Designing a nanobody against a DUF3194 protein

The target was a DUF3194 domain-containing protein from Thermoprotei, a group of archaea, and the sequence used may be just one domain of it. The site lay where a helix runs beside a set of beta strands.

Target sequence: MDKRVREIGIKLEELDLDKLSAILEKVEREISNYLKEKIPRKAEYDLVLCIDRNDKITLYIDLRIIGIYDDIINYDRIVGDAINVARKAFEREIRKYRKDKGFPIRS

The binder was a 116-residue nanobody with this starting sequence: QVQLVESGGGLVRTGGSLRLSCAASGSTYRIYLFKWYRQAPGLQREWIATINYDGETYYASSVEGRFTGSRENEETVYLYLNNLEPEDTAVYYCEVLLPFSVASYWGQGTQVTVSS

Every structure and binding effect described here came from computation, and none was measured. Residues are numbered sequentially along each chain, not by an antibody scheme. At each step, a script made several changes in the binding loops (CDR1, CDR2 and CDR3) of the parent sequence, meaning the best design so far. The starting nanobody could not be placed on the target with confidence.

Step 1 made Y32M in CDR1 and V102K in CDR3, a pair predicted to impair binding. It removed an aromatic ring and put a charge in place of a small hydrophobic side chain. Neither version had a reliable pose, so contacts could not explain the result.

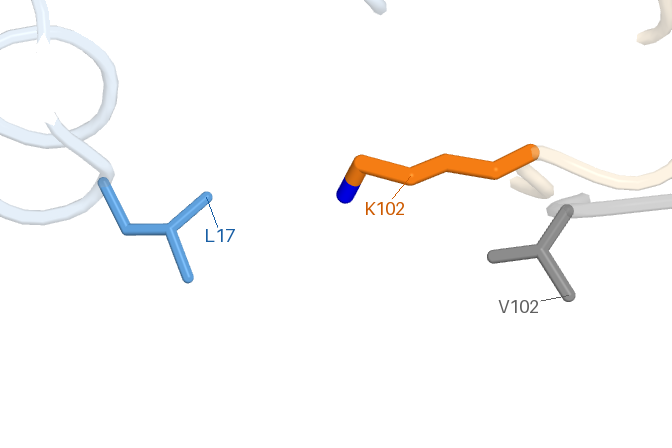
V102K near target L17, with the old binder laid onto the new pose, the old side chain in gray, the new one in orange and the target residue in blue. These views use one predicted model apiece and draw its polar contacts as dashes; the discussion ignores those that don't recur across predictions.

Step 2 combined Y32L, Y53F, L97F and L98F, and was expected to hurt. The changes stripped hydroxyl groups from CDR1 and CDR2 and added rings to CDR3. This greasier surface still found no definite place on the target.

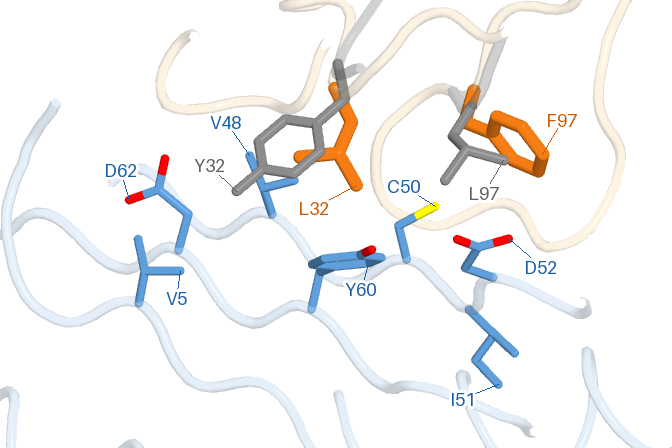
Y32L and L97F with target residues including V48, C50, I51, D52, Y60 and D62.

In step 3, F100R and V102G were predicted to be harmful. Both took hydrophobic surface from CDR3, which may have left it less to bury, though the placement was too uncertain to tell.

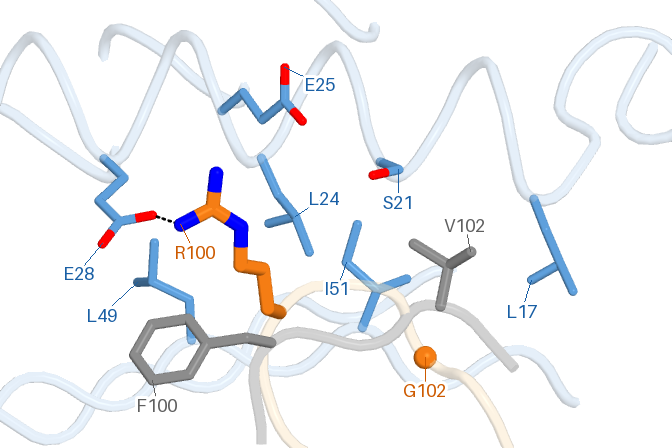
F100R and V102G with target L17, S21, L24, E25, E28, L49 and I51.

Step 4 tried L98F, F100L and S101I, which were predicted to impair binding. They shifted a ring earlier in CDR3 and swapped a small polar residue for a branched hydrophobic one. No dependable interface emerged.

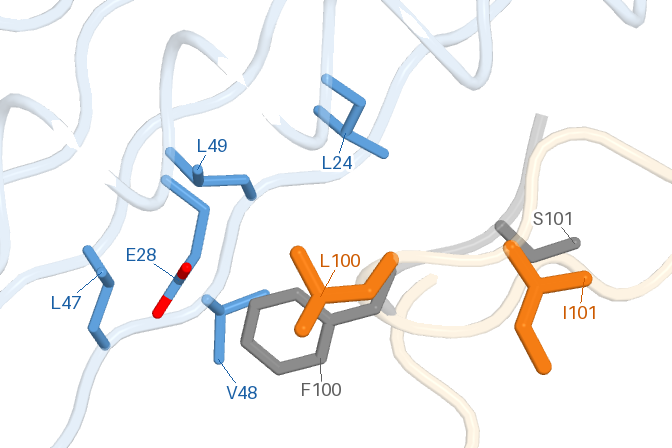
F100L and S101I beside target L24, E28, L47, V48 and L49.

Y32K, Y53Q, L97F and F100L came in step 5 and were expected to hurt. Each loop gave up an aromatic residue while position 97 gained one, and there were again no trustworthy contacts to interpret.

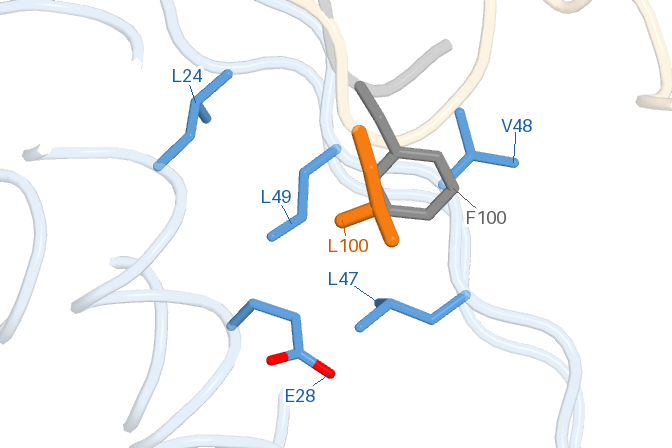
F100L with target L24, E28, L47, V48 and L49.

Step 6 introduced Y53F, F100M and S101Y, a set predicted to be harmful. CDR2 lost a hydroxyl, and CDR3 received a flexible methionine beside a bulky tyrosine. How the nanobody might dock remained unclear.

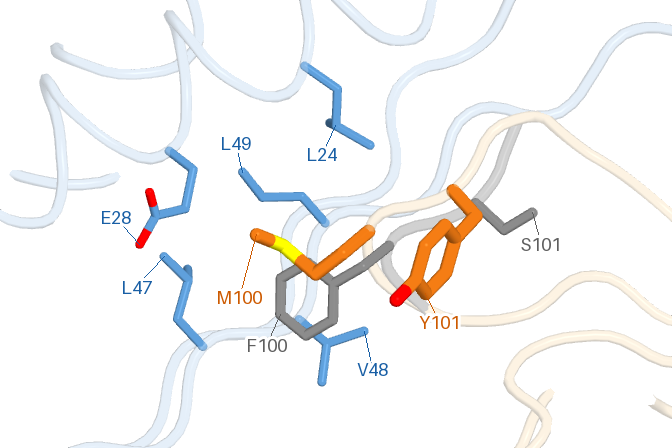
F100M and S101Y near target L24, E28, L47, V48 and L49.

For step 7, S101M and V102F were predicted to impair binding. Enlarging these neighboring CDR3 residues added hydrophobic bulk without settling the pose.

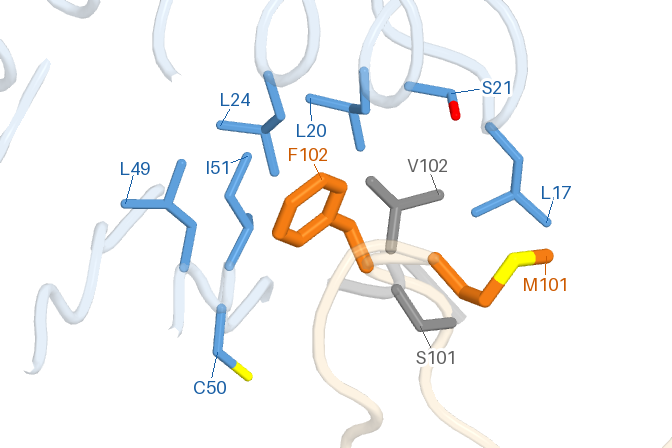
V102F and S101M with target residues including L17, L20, L24, L49 and I51.

Step 8 paired Y32E with S101I and was expected to hurt. An acidic residue in CDR1 and a hydrophobic one in CDR3 gave no reliable complex, so the starting design remained the parent sequence.

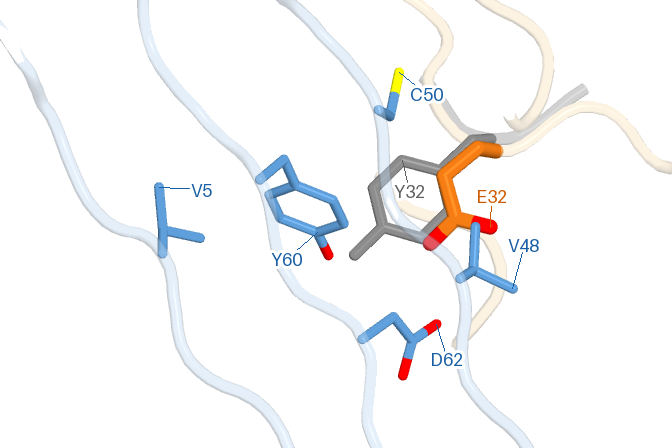
Y32E with target V5, V48, C50, Y60 and D62.

Step 9 paired L33M with L97F and was predicted to improve binding greatly. The nanobody now took a well-defined position. In CDR1, M33 rested against target Y60, while in CDR3, F97 lay across target C50, I51 and D52. A flexible methionine can mold itself to a tyrosine ring, and a flat phenylalanine can cover an exposed strand, so both plausibly fitted better than leucine.

The pose also showed what the rest of CDR3 was doing. The backbone of binder P99 hydrogen-bonded to that of target L49, and the backbone of binder S101 to those of target L49 and I51, much as strands pair in a sheet. Neither change could be credited alone: L97F had also appeared in steps 2 and 5, both of which replaced binder Y32 among other residues. The pair was carried forward in the new parent sequence.

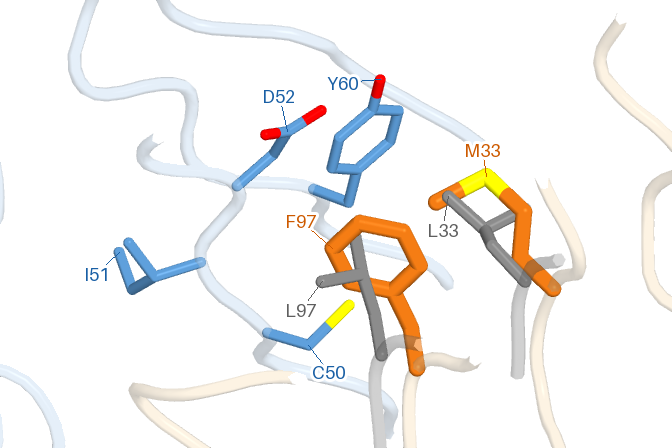
L97F and L33M with target C50, I51, D52 and Y60.

In step 10, D54Y, P99V, F100Y and S101G were together predicted to be helpful. Binder D54 in CDR2 had made no lasting contact, whereas Y54 leaned on target D62 and hydrogen-bonded to it. A hydroxyl donor is a more natural partner for an aspartate than another acid is. In CDR3, V99 kept the backbone bond to target L49 and added hydrophobic contact with target V48.

Binder Y100 sat against target L24, E28 and L49 just as phenylalanine had, and G101 kept the serine's backbone bonds. Elsewhere, binder Y32 gained contact with target Y60, while binder K35 lost its hydrogen bond to that residue. The new contacts at 54 and 99 offered a likely explanation, although no change was isolated. All four entered the parent sequence.

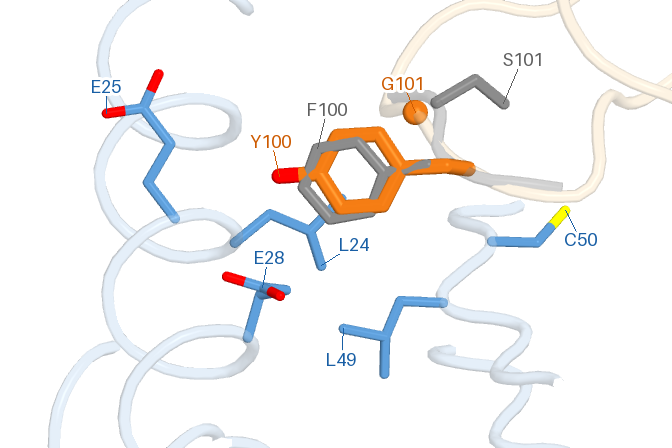
F100Y and S101G beside target L24, E25, E28, L49 and C50.

Step 11 made R30K and L98Y, which were expected to hurt badly. In CDR1, R30 had only grazed target D46, and lysine made no consistent contact. In CDR3, position 98 brushed target C50 as either leucine or tyrosine. Such small differences did not explain so large a loss.

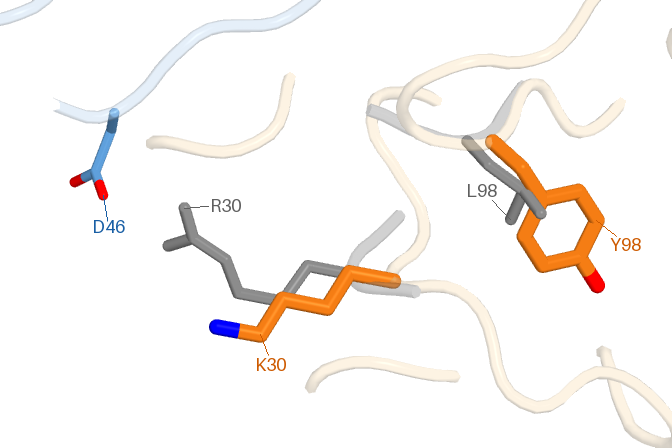
L98Y and R30K with target D46.

Y53L and S104G, in step 12, were predicted to be harmless, leaving binding about the same. Binder position 53 had no persistent partner before or after, and G104 in CDR3 only skimmed target I51. Binder K35 regained its hydrogen bond to target Y60, but binder V102 lost contact with target I51, perhaps an even trade. The changes were not kept.

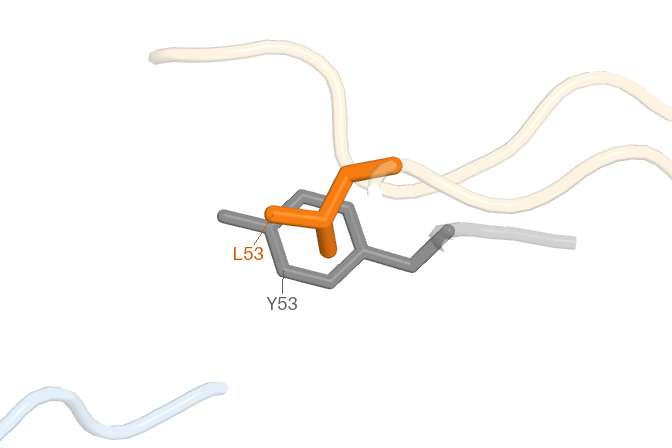
Y53L, with no target residue close enough to be drawn.

Step 13 tested L98V and Y100E, predicted to impair binding severely. Binder L98 had been marginal at the interface, but Y100 had covered target L24, E28 and L49, and the variant could no longer be placed reliably. Glutamate would bring a negative charge beside two leucines and another glutamate, a likely mismatch. A role for position 98 remained possible, especially after step 11.

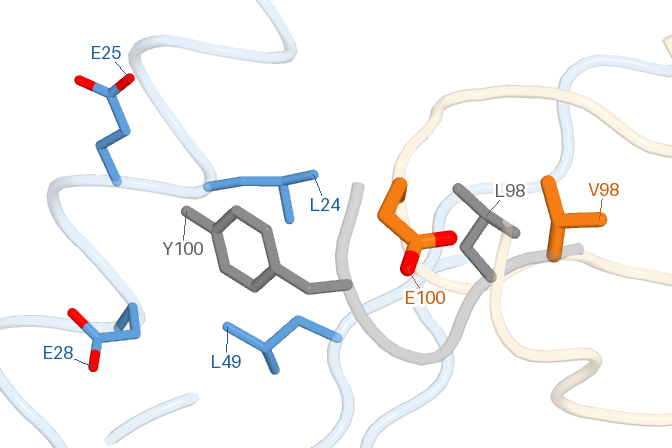
Y100E and L98V near target L24, E25, E28 and L49.

Step 14 brought Y32K and G101R, and was predicted to be very harmful. Binder Y32 had spread over target V48, C50, Y60 and D62 and hydrogen-bonded to D62, while binder G101 had paired with the target strand. After the changes, no clear pose remained. Lysine probably could not replace the ring's broad surface, and arginine may have crowded a spot where the backbones came close.

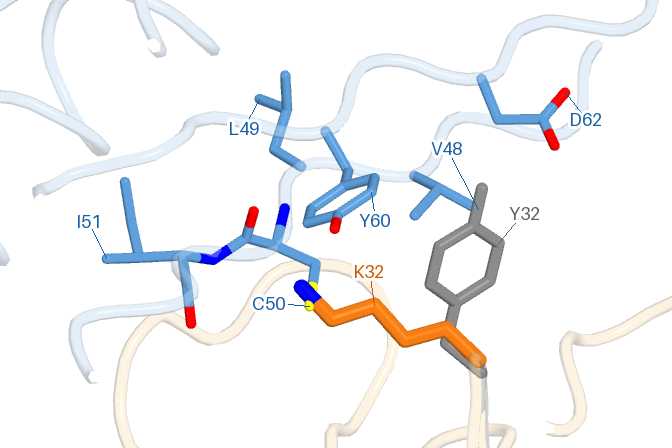
Y32K, with the variant laid onto the earlier design's pose, near target V48, L49, C50, I51, Y60 and D62.

In step 15, Y54D and G101S restored two starting residues and were expected to hurt. Binder position 54 lost both its packing and its hydrogen bond with target D62, and binder F97 lost contact with target C50. Serine at 101 made the same backbone bonds as glycine. The contacts therefore pointed toward the missing tyrosine, without ruling out a cost from the serine.

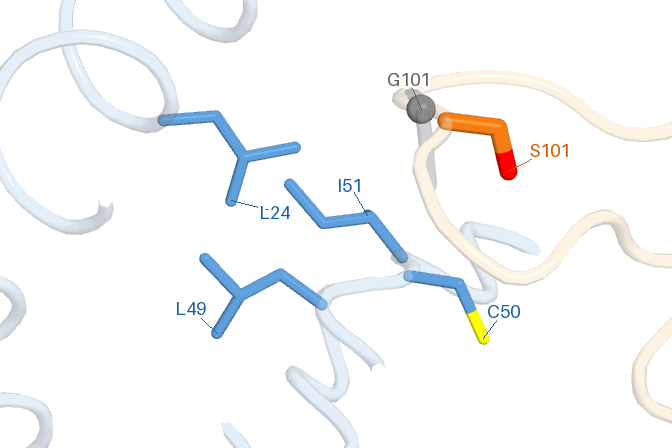
G101S beside target L24, L49, C50 and I51.

Step 16 combined Y32N, L98F and V99Y, which were predicted to impair binding sharply. Binder Y32 and V99 had both pressed against target V48, with L98 at the fringe, and the variant had no dependable pose. Shrinking one partner of V48 while enlarging the other may have spoiled the fit over the strands.

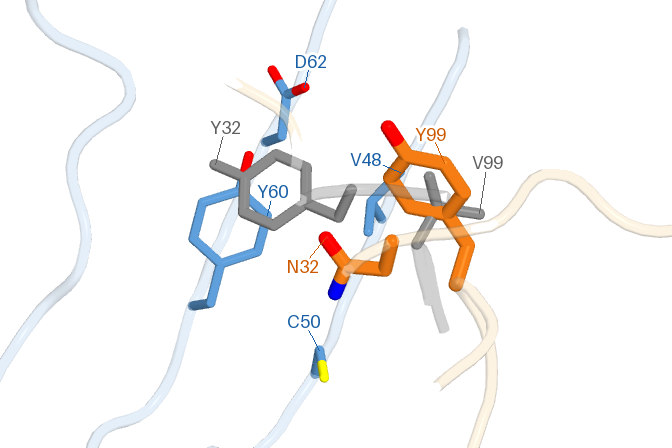
Y32N and V99Y with target V48, C50, Y60 and D62.

Step 17 combined Y29R, Y53L and Y58D, which were expected to help. None of these CDR1 and CDR2 positions held a regular contact with the target, before or after. Binder K35 recovered its hydrogen bond to target Y60, and binder F97 lost contact with target C50. That bond had also returned in step 12, which shared Y53L and brought no predicted gain, so the contacts did not fully explain the result. All three changes joined the parent sequence.

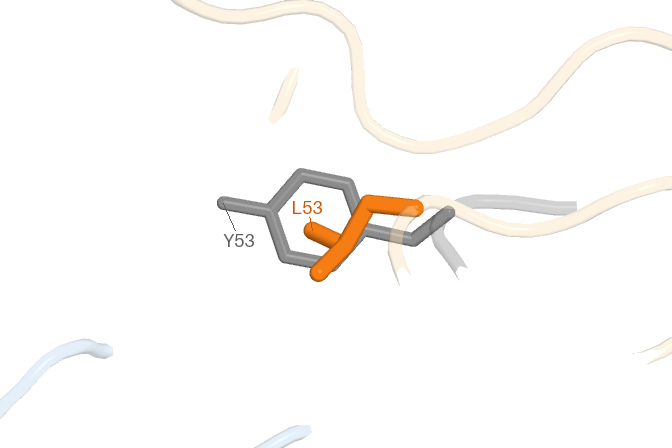
Y53L, with no target residue near enough to appear.

Step 18 changed CDR3 with E95G, F97I, Y100F and V102W, and was predicted to be strongly harmful. Binder E95 had hydrogen-bonded to target N54, despite sitting near the like charge of target D52. Binder F97 had covered target I51 and D52, and binder V102 had nestled among target L17, L20, L24 and I51. The variant lost its defined pose. Tryptophan may have been too large for the valine's niche, and the losses at 95 and 97 could have added to the cost. Y100F seemed a less likely cause, since phenylalanine had made the same contacts as tyrosine in the step 9 design.

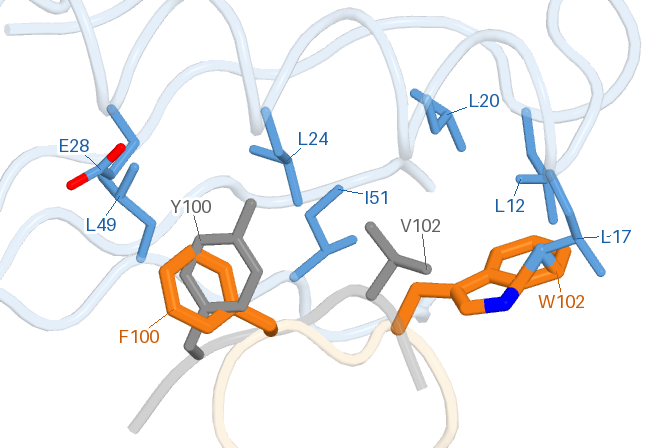
V102W and Y100F with target L12, L17, L20, L24, E28, L49 and I51.

In step 19, M33R and G101S were expected to hurt greatly. Binder M33 had lain against target Y60 and binder G101 had bonded to the target strand, but the variant could not be positioned with confidence. Serine at 101 had supported the backbone pairing in steps 9 and 15, which made arginine the stronger suspect. It put a positive charge at a packing position, close in sequence to binder K35.

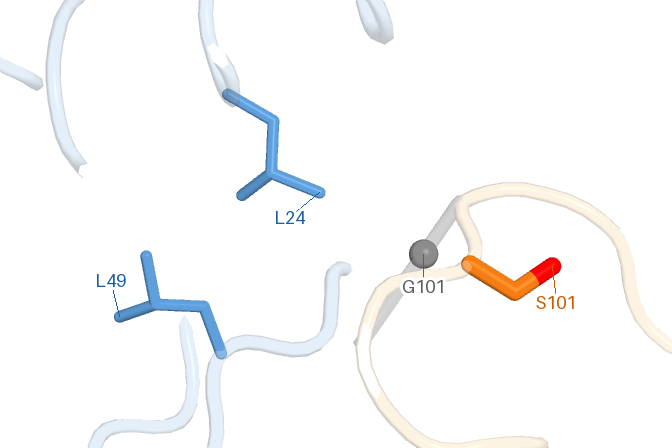
G101S near target L24 and L49.

The best design overall was the one from step 17, which had a confidently modelled interface and was predicted to bind far better than the start. It carried Y29R, L33M, Y53L, D54Y, Y58D, L97F, P99V, F100Y and S101G.

Final sequence: QVQLVESGGGLVRTGGSLRLSCAASGSTRRIYMFKWYRQAPGLQREWIATINLYGETDYASSVEGRFTGSRENEETVYLYLNNLEPEDTAVYYCEVFLVYGVASYWGQGTQVTVSS

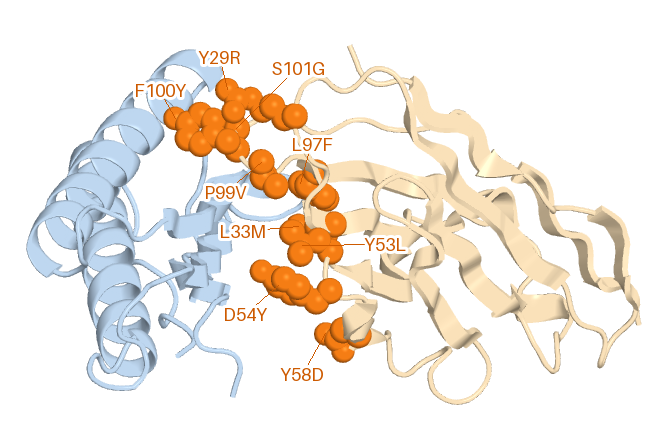
The whole final complex, with the target in pale blue, the binder in pale orange and the side chains that differ from the start as orange spheres.

Against this target, the predictions favored a CDR3 that paired its backbone with target L49 and I51 through binder positions 99 and 101, with a compact valine at 99 and a very small residue at 101. Around that pairing, they favored phenylalanine at 97 over target I51 and D52, an aromatic ring at 100 against target L24, E28 and L49, and a modest hydrophobic residue such as valine at 102 among the leucines of the target helix.

On the face of the strands, the preferred binder had tyrosines at 32 and 54 hydrogen-bonding to target D62, and methionine at 33 against target Y60. Polar contacts completed the modelled interface: binder K35 formed a salt bridge with target D52 and a hydrogen bond to target Y60, while binder E95 and framework Y37 hydrogen-bonded to target N54.

Because changes always came in groups, the warnings were inferences. The predictions disfavored designs that replaced binder Y32, put a charge at 33 or at 100 through 102, or placed bulky residues at 99, 101 or 102. Every set that altered binder L98 also fared worse, so even a residue that hardly touched the target was not necessarily free to change.